Binding this site on a bacterial xylose isomerase domain-containing protein poses a mixed chemical problem. A strand offers backbone groups that need well-aligned hydrogen-bond partners, while the helical surface beside it mixes hydrophobic side chains, which favor burial, with acidic ones, which are costly to take out of water. The binder was a nanobody (VHH). All structures and binding outcomes described here were computed, and none was tested by experiment.

Target sequence: MLENLNEAVDHPKTPFAKAEDTLALVSSVNRPALKLNLDLYHAQIGEGNLIELCRRALPYIGEIQVADVPGRMEPGTGEINYKAIARALKDMGYRGTIGMEAWASGDDETALARFSDAFTV

Starting nanobody: DVQLVESGGGLVQPGGSLRLSCAASGFTFSNYDMGWFRQAPGKEREFIGAIFPNPILVFYAISEKGRFTISRDNSKNTLYLQMNSLRPEDTAVYYCAKYDSPPGERHKRTSYWGQGTLVTVSS

A model of the two together, with the target as the first chain:
């Protein structure tokens, strides 16, 4: 039933300069089969204020994707405070998938450990 | 003894799909991070991605660009790699790996590897 949820809507899979516009669309449609793939890497570049964005988007999130800014590398290599985001997501009850699609800043094993450490709160 | 046995490889045409399996034994599968790697002829082994015991966390190398999905079934002690939109450059031997984390460390180390399963993408 939820197969290709993101393929049914052309916008939620494509990162925009503004995640707010994608959220406005998804929330105005408000269908159980339409979910947001919330990409915090692109949202940081486009608008920031990531914890508030997650809170407002929470009912519509299908998956959260992460990478640090600048460079699209693992958490801890850039400016995003992913430990604070992870705590906020836990406090608001997010239990969905967190996927990292990123370049490793060094070796992949270190990147994996840093990803895990950031989201273990 | 730890054993990892990959299966599901074979010959597939460009644009096709394959699902690889990794049967695990000799350890408590549900407690360990697992990963997929590949090695194309004449190239170094390449990281594809990893999945944590709780499948909430998944790491994909960016070069895959959403074509591959890693999953696990802890009740069957099995790791999966779903590969879609296959290209000739995906031709490689595919390996699953078991991770161990050093005590108190921020990095993970591969501790055991399977023998691999060959995937050939050719018209």
């Amino acid at each position: 039933m939820l197969e290709n949820l993101n393929e049914a809507v052309d916008h939620p899979k494509t990162p925009f300069a503004k995640a707010e516009d994608t959220l406005a669309l998804v929330s105005s449609v408000n269908r159980p089969a339409l979910k947001l793939n919330l990409d915090l890497y692109h949202a940081q570049i486009g608008e920031g204020n990531l914890i508030e964005l997650c809170r407002r988007a929470l009912p519509y999130i299908g998956e959260i994707q992460v990478a640090d800014v600048p460079g699209r590398m693992e958490p801890g290599t850039g400016e995003i405070n992913y430990k604070a985001i992870a705590r906020a997501l836990k406090d608001m009850g997010y239990r969905g998938t967190i996927g990292m699609e990123a370049w490793a800043s060094g070796d992949d094993e270190t990147a994996l450990a840093r990803f895990s450490d950031a989201f273990t709160v | 003894d730890v054993q990892l046995v990959e299966s599901g490889g074979g010959l597939v045409q460009p644009g096709g799909s394959l699902r690889l399996s990794c049967a695990a034994s000799g350890f408590t599968f549900s407690n360990y991070d697992m990963g997929w790697f590949r090695q194309a002829p004449g190239k170094e082994r390449e990281f594809i991605g990893a999945i944590f015991p709780n499948p909430i966390l998944v790491f994909y190398a960016i070069s895959e660009k959403g074509r591959f999905t890693i999953s696990r079934d802890n009740s069957k002690n099995t790791l999966y790699l779903q590969m879609n939109s296959l290209r000739p450059e995906d031709t490689a031997v595919y390996y699953c790996a078991k991770y161990d984390s050093p005590p108190g460390e921020r990095h993970k180390r591969t501790s055991y590897w399977g023998q691999g399963t060959l995937v050939t993408v050719s018209s």

Numbering runs sequentially along each chain and follows no antibody scheme. Target residues are always identified as such, and all others belong to the nanobody.

In the starting model, Ile56 and Val58 of CDR2 and framework Tyr60 made backbone hydrogen bonds along the target strand at Ile98 and Met100. Phe52, Leu57 and Phe59 covered a hydrophobic patch that included target Leu112, Phe115 and Phe119, and CDR3 reached target Glu109, Leu112 and Ala113.

## Step 1: Ile56→Leu

Ile56→Leu in CDR2 left computed binding about the same. Both residues made a backbone hydrogen bond to target Ile98, an interaction that does not need a particular side chain. Leucine also lay against target Gly96 and Thr97, and Tyr60 picked up a contact with target Glu101. The added contacts brought no clear benefit, and the starting nanobody remained the best design so far.

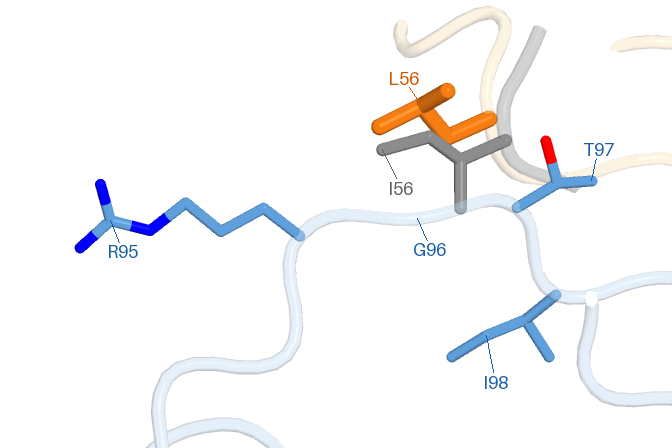
Ile56→Leu beside target Arg95, Gly96, Thr97 and Ile98, with the old side chain in gray, the new one in orange and target residues in blue. Each close-up shows one of several predicted models, with close polar atoms joined by dashes; the text goes by what most predictions agree on, which may be fewer bonds.

## Step 2: Asp33→Tyr

With Asp33→Tyr in CDR1, predicted affinity increased. Aspartate had made no consistent contact with the target, whereas tyrosine rested on target Leu112 and Ser116 and hydrogen-bonded to the serine. Tyrosine probably suited this mixed surface because its ring can cover nonpolar atoms while its hydroxyl meets a polar partner. The substitution was carried forward.

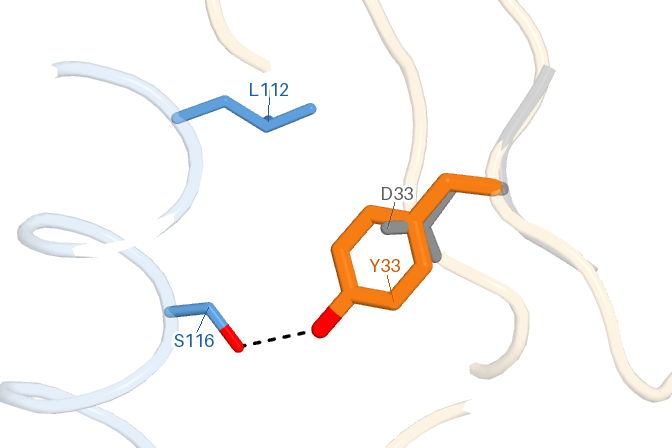
Asp33→Tyr with target Leu112 and Ser116.

## Step 3: Thr110→Tyr

The CDR3 substitution Thr110→Tyr ranked far lower than the best design so far. Thr110 had used its backbone to hydrogen-bond to target Glu109, and with tyrosine there the nanobody could not be placed reliably. A backbone bond still depends on local loop shape, which the compact, β-branched threonine may have supported. Threonine stayed.

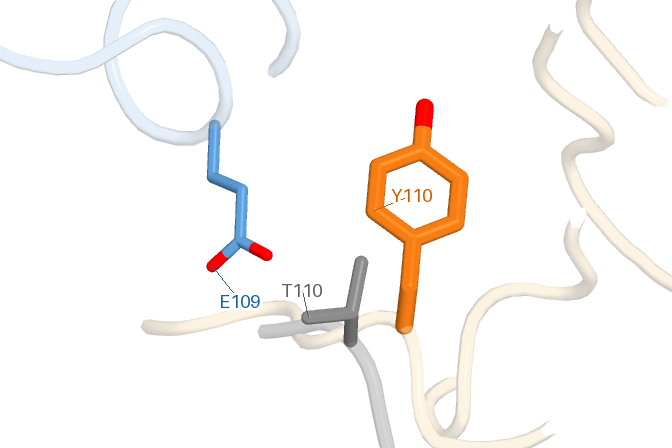
Thr110→Tyr next to target Glu109.

## Step 4: Arg109→Gln

Predicted affinity was essentially unchanged by Arg109→Gln in CDR3. Glutamine leaned against target Glu109, as arginine had. Although that partner is acidic, the positive charge appeared dispensable, suggesting that a long polar side chain was enough. With nothing gained, arginine was retained.

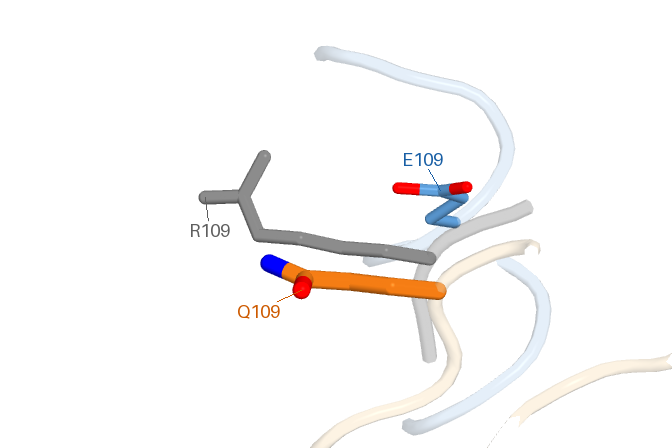
Nanobody Arg109→Gln alongside target Glu109.

## Step 5: Tyr99→Val

Computed binding went down sharply with Tyr99→Val in CDR3. Tyrosine had sat against target Leu112, and the valine variant had no dependable binding orientation. Valine is hydrophobic but much shorter, so it probably could not fill the space occupied by the tyrosine side chain. The substitution was dropped.

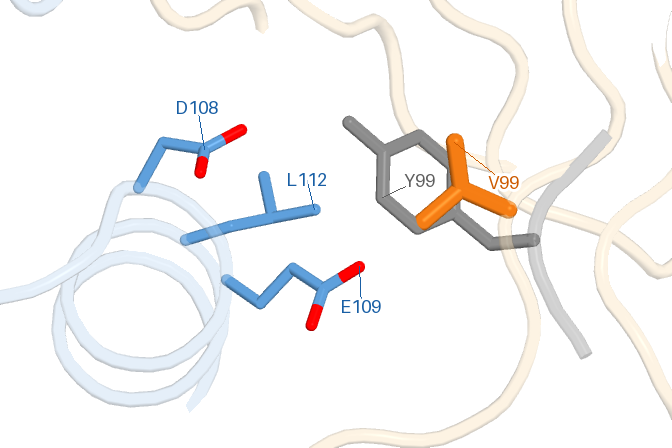
Tyr99→Val, overlaid on the earlier design's pose, with target Asp108, Glu109 and Leu112.

## Step 6: Thr110→Asn

Thr110→Asn made the modelled interaction much weaker and was not kept. The backbone hydrogen bond to target Glu109 gave way to a marginal contact. Elsewhere, Tyr33 lost its packing against target Ser116, and Lys108 against target Leu112. Asparagine is polar and near threonine in size, so bulk alone seemed unlikely to explain the results at this position. Both it and tyrosine lack the β-branch that may have helped to set the loop.

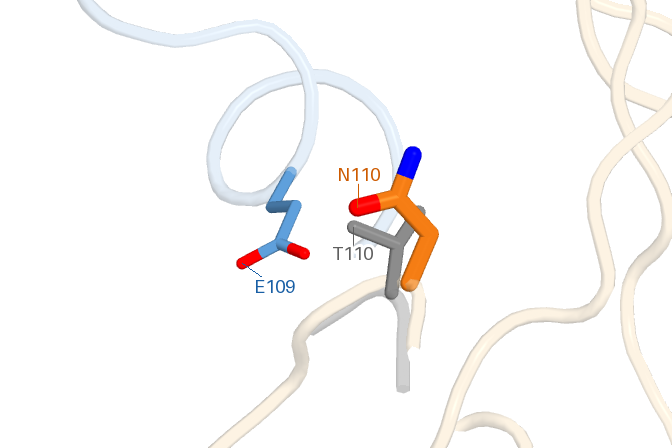
Thr110→Asn near target Glu109.

## Step 7: Tyr99→Lys

Tyr99→Lys was predicted to weaken binding greatly. Where tyrosine had covered target Leu112, lysine yielded no trustworthy model of the complex. It has more reach than valine, but a flexible, charged chain was presumably a poor replacement for a flat ring beside a leucine, even with target Asp108 and Glu109 nearby. Tyr99 was kept.

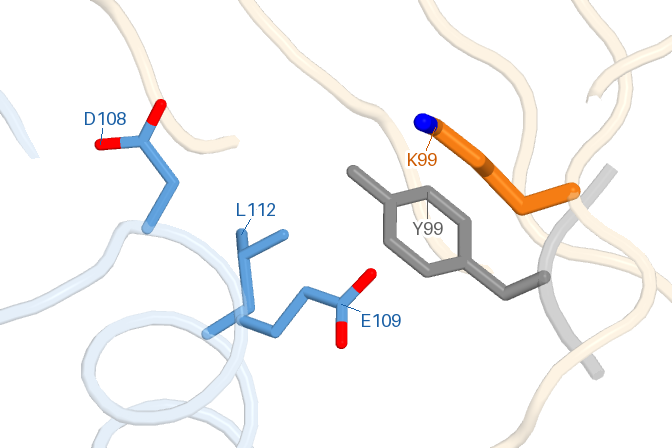
Tyr99→Lys with target Asp108, Glu109 and Leu112.

## Step 8: Arg109→Asn

The Arg109→Asn variant ranked lower and was set aside. Arginine had rested against target Glu109, which asparagine only grazed, and Lys108 lost its contact with target Leu112. Glutamine, with the same amide on a chain one methylene longer, had been tolerated. That comparison suggested that reach mattered more than charge here.

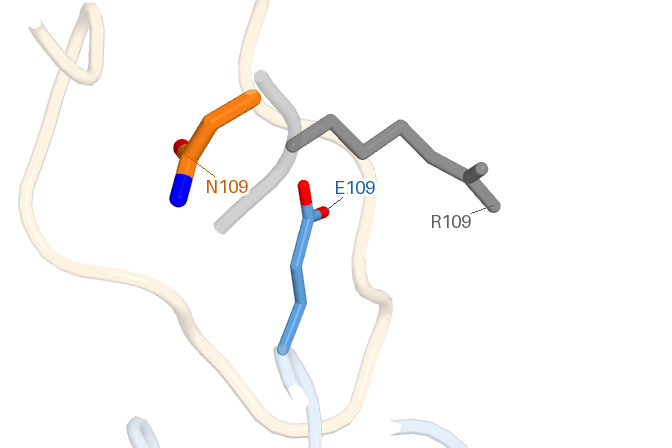
Nanobody Arg109→Asn beside target Glu109.

## Step 9: Tyr99→His

Predicted affinity decreased steeply with Tyr99→His. The tyrosine contact with target Leu112 was replaced by an uncertain placement of the whole nanobody. Histidine preserves a flat aromatic ring, but a smaller and more polar one, which may have covered the leucine less well. The best design so far was unchanged.

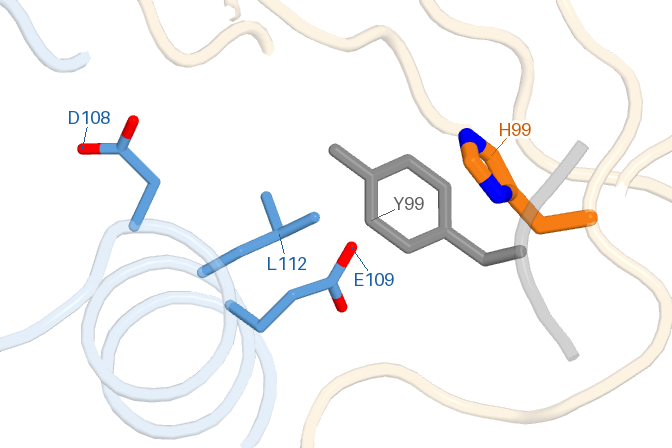
Tyr99→His near target Asp108, Glu109 and Leu112.

## Step 10: Phe59→Gln

The modelled interaction got far weaker with Phe59→Gln in CDR2. Phenylalanine had bridged Met100 on the target strand and Ala111, Leu112 and Phe115 on the target helix. The glutamine variant gave no reliable bound arrangement. An amide in this hydrophobic recess would probably give up water without finding good hydrogen-bond partners, and would fill less space. Phe59 remained.

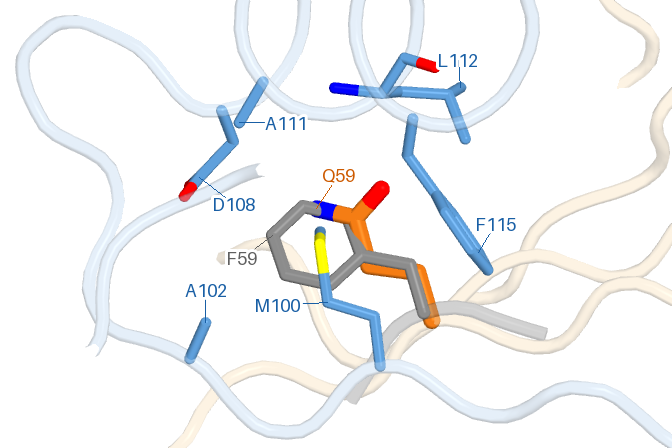
Phe59→Gln among target Met100, Ala102, Asp108, Ala111, Leu112 and Phe115.

## Step 11: Tyr99→Phe

Tyr99→Phe ranked far lower and was discarded. Phenylalanine preserved the contact with target Leu112, although Leu57 lost its packing against target Ile98. These contacts did not readily explain so large a penalty for removing a hydroxyl. Taken with valine, lysine and histidine, the result implied that both ring and hydroxyl mattered, perhaps partly for the nanobody's own loop structure.

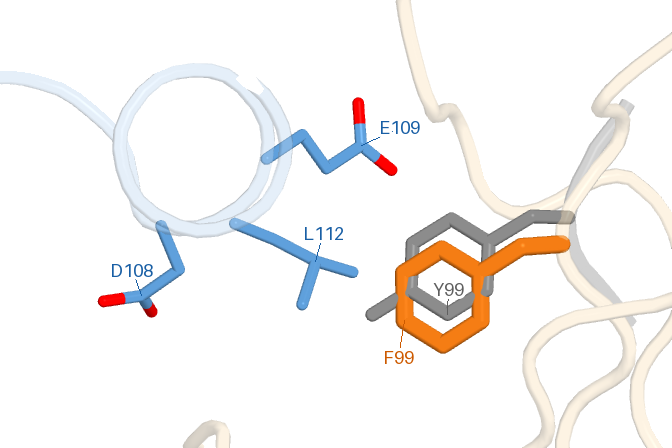
Tyr99→Phe alongside target Asp108, Glu109 and Leu112.

## Step 12: Val58→Ile

Computed binding went up with Val58→Ile in CDR2. Isoleucine retained valine's backbone hydrogen bonds with target Ile98 and Met100 and added a contact with target Thr97. Both residues are β-branched and favor an extended backbone, so the extra carbon plausibly improved packing without disturbing the strand pairing. Ile58 joined Tyr33 in the best design so far.

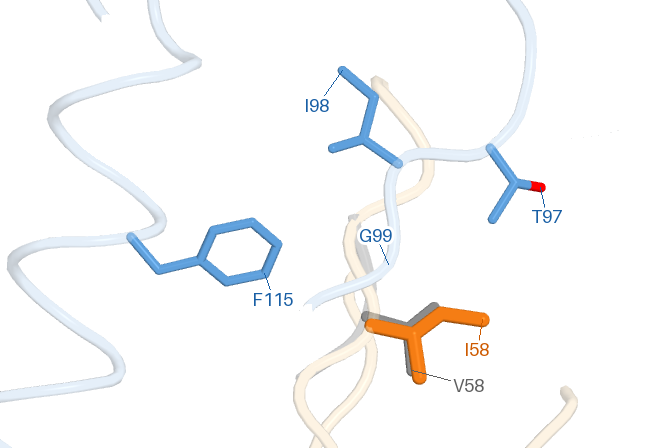
Val58→Ile with target Thr97, Ile98, Gly99 and Phe115.

## Step 13: Ile58→Ser

Ile58→Ser brought a large decrease in predicted affinity. Isoleucine had touched target Thr97 and paired with the backbone of target Ile98 and Met100, but the serine variant could not be positioned with confidence. Serine has the same backbone groups, so the likely losses were nonpolar bulk and a preference for strand geometry. Isoleucine was retained.

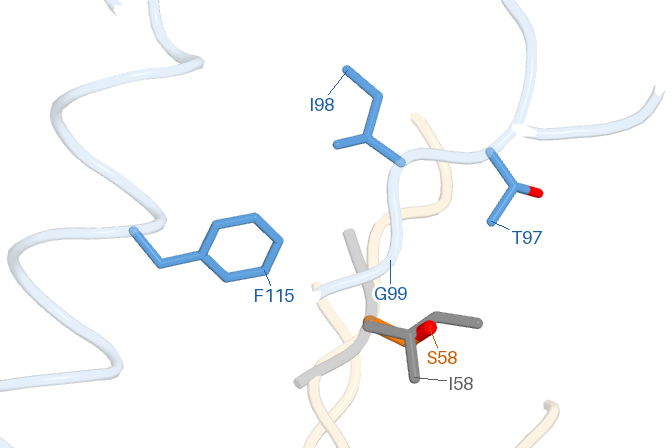
Ile58→Ser, superimposed on the earlier design's pose, with target Thr97, Ile98, Gly99 and Phe115.

## Step 14: Ile56→Leu

Ile56→Leu, now made alongside Tyr33 and Ile58, was predicted to strengthen binding and was carried forward. Leucine kept isoleucine's contact with target Thr97 and its backbone bond to target Ile98, and extended onto target Gly96. Phe52 also regained contacts with target Leu112, Phe115 and Ser116 that it had made in the starting model. The same substitution had been neutral in step 1, so its value apparently depended on Tyr33, Ile58 or both, perhaps through the way CDR2 was seated.

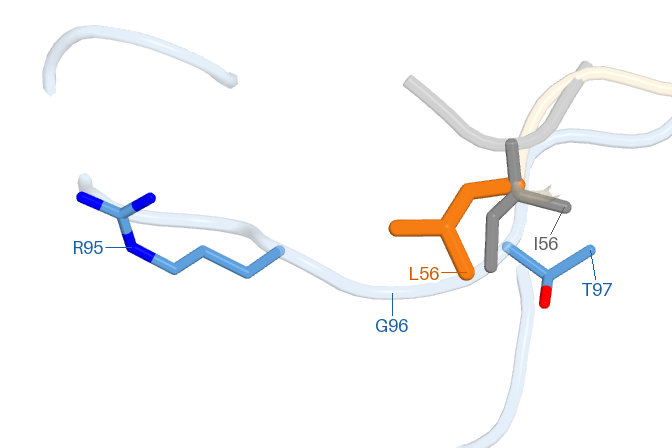
Ile56→Leu next to target Arg95, Gly96 and Thr97.

## Step 15: Phe59→Gly

With Phe59→Gly, computed binding went far down. The ring had contacted target Met100, Asp108, Ala111, Leu112 and Phe115, and without it no well-defined complex emerged. Glycine would leave that recess empty and could loosen the neighboring strand pairing. Like the glutamine result, this pointed to a need for a large hydrophobic side chain, and Phe59 stayed.

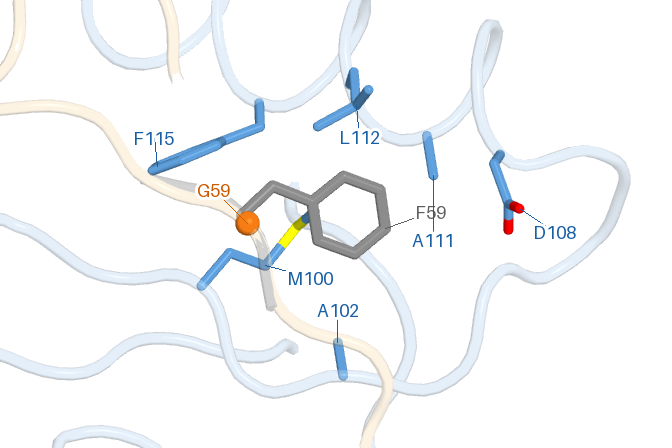
Phe59→Gly amid target Met100, Ala102, Asp108, Ala111, Leu112 and Phe115.

## Step 16: Ile58→Lys

Ile58→Lys ranked lower than the best design so far and was not adopted. The backbone bonds with target Ile98 and Met100 persisted, and lysine touched target Thr97, which isoleucine no longer did in this background. The contacts therefore did not account for the decline. Lysine's methylenes may have supplied some of the bulk that serine lacked, while its charge and flexibility suited the strand less well than isoleucine.

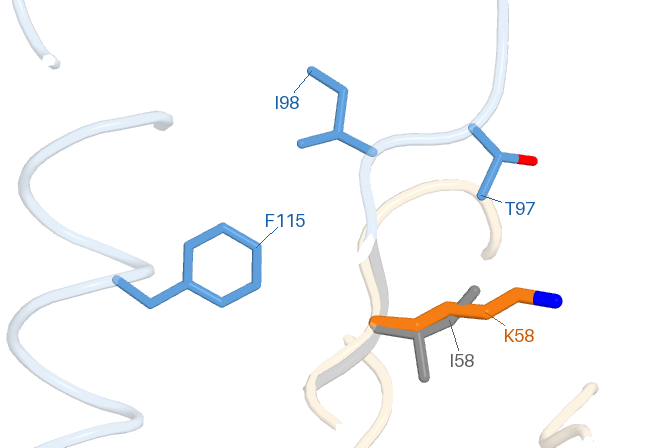
Ile58→Lys beside target Thr97, Ile98 and Phe115.

## Step 17: Leu57→Asn

Leu57→Asn in CDR2 left the modelled interaction much weaker. Leucine had nestled among target Ile98, Phe115 and Phe119. Asparagine only brushed them, and the nanobody shifted on the target. Since the two side chains have similar shapes, the likely cause was a polar amide facing a hydrophobic patch. Leu57 was kept.

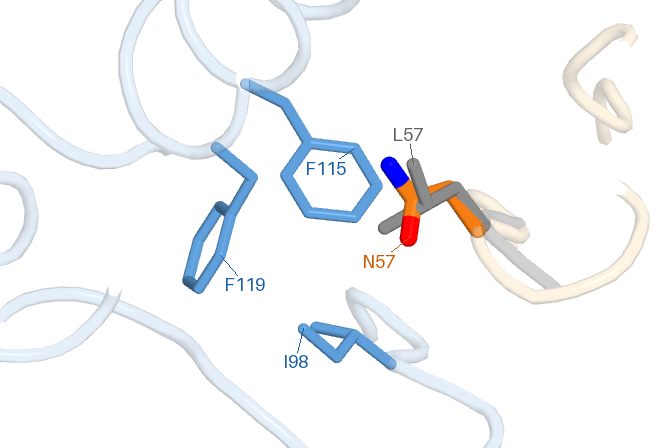
Leu57→Asn with target Ile98, Phe115 and Phe119.

## The resulting design

The best design overall came from step 14. It carried Asp33→Tyr, Ile56→Leu and Val58→Ile, and ranked far higher than the starting nanobody.

Final nanobody: DVQLVESGGGLVQPGGSLRLSCAASGFTFSNYYMGWFRQAPGKEREFIGAIFPNPLLIFYAISEKGRFTISRDNSKNTLYLQMNSLRPEDTAVYYCAKYDSPPGERHKRTSYWGQGTLVTVSS

Its interface was modelled with confidence. It preserved the strand pairing and also showed a salt bridge from Arg106 to target Asp117 and a further hydrogen bond from Thr110 to target Glu109, neither of which was traced to a single substitution.

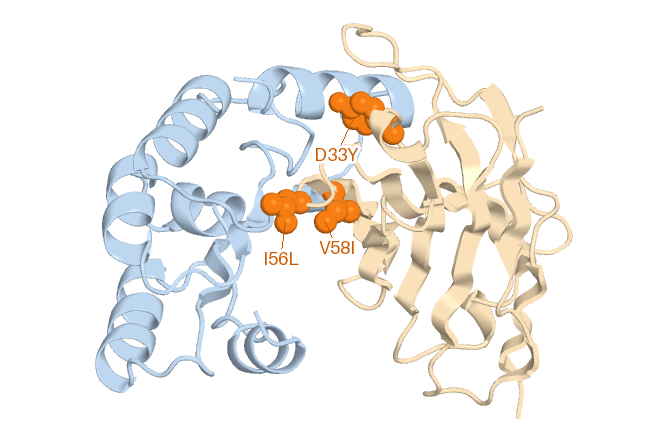
The whole final complex, with the target in pale blue, the nanobody in pale orange and side chains that differ from the start as orange spheres.

## What this target wants from a binder

The predictions favored an extended CDR2 segment paired with the backbone of target Ile98 and Met100 and carrying hydrophobic side chains. Leu57 and Phe59 filled the nonpolar surface between the target's strand and helix. Isoleucine ranked highest of the residues compared at position 58, and leucine was preferred at 56 once Tyr33 and Ile58 were present.

Around target Leu112, the models favored tyrosine at both 33, where it also hydrogen-bonded to target Ser116, and 99, where even phenylalanine fell well short. Near target Glu109, they preferred threonine at nanobody position 110 and a long polar residue, arginine or glutamine, at 109. Other contacting residues, including Phe47, Phe52, Ile62 and Lys108, were not varied, so their preferences remained unknown.

The predictions argued against polar or very small side chains at nanobody positions 57 to 59, against shortening 109 to asparagine, and against every replacement tried for Tyr99 or Thr110.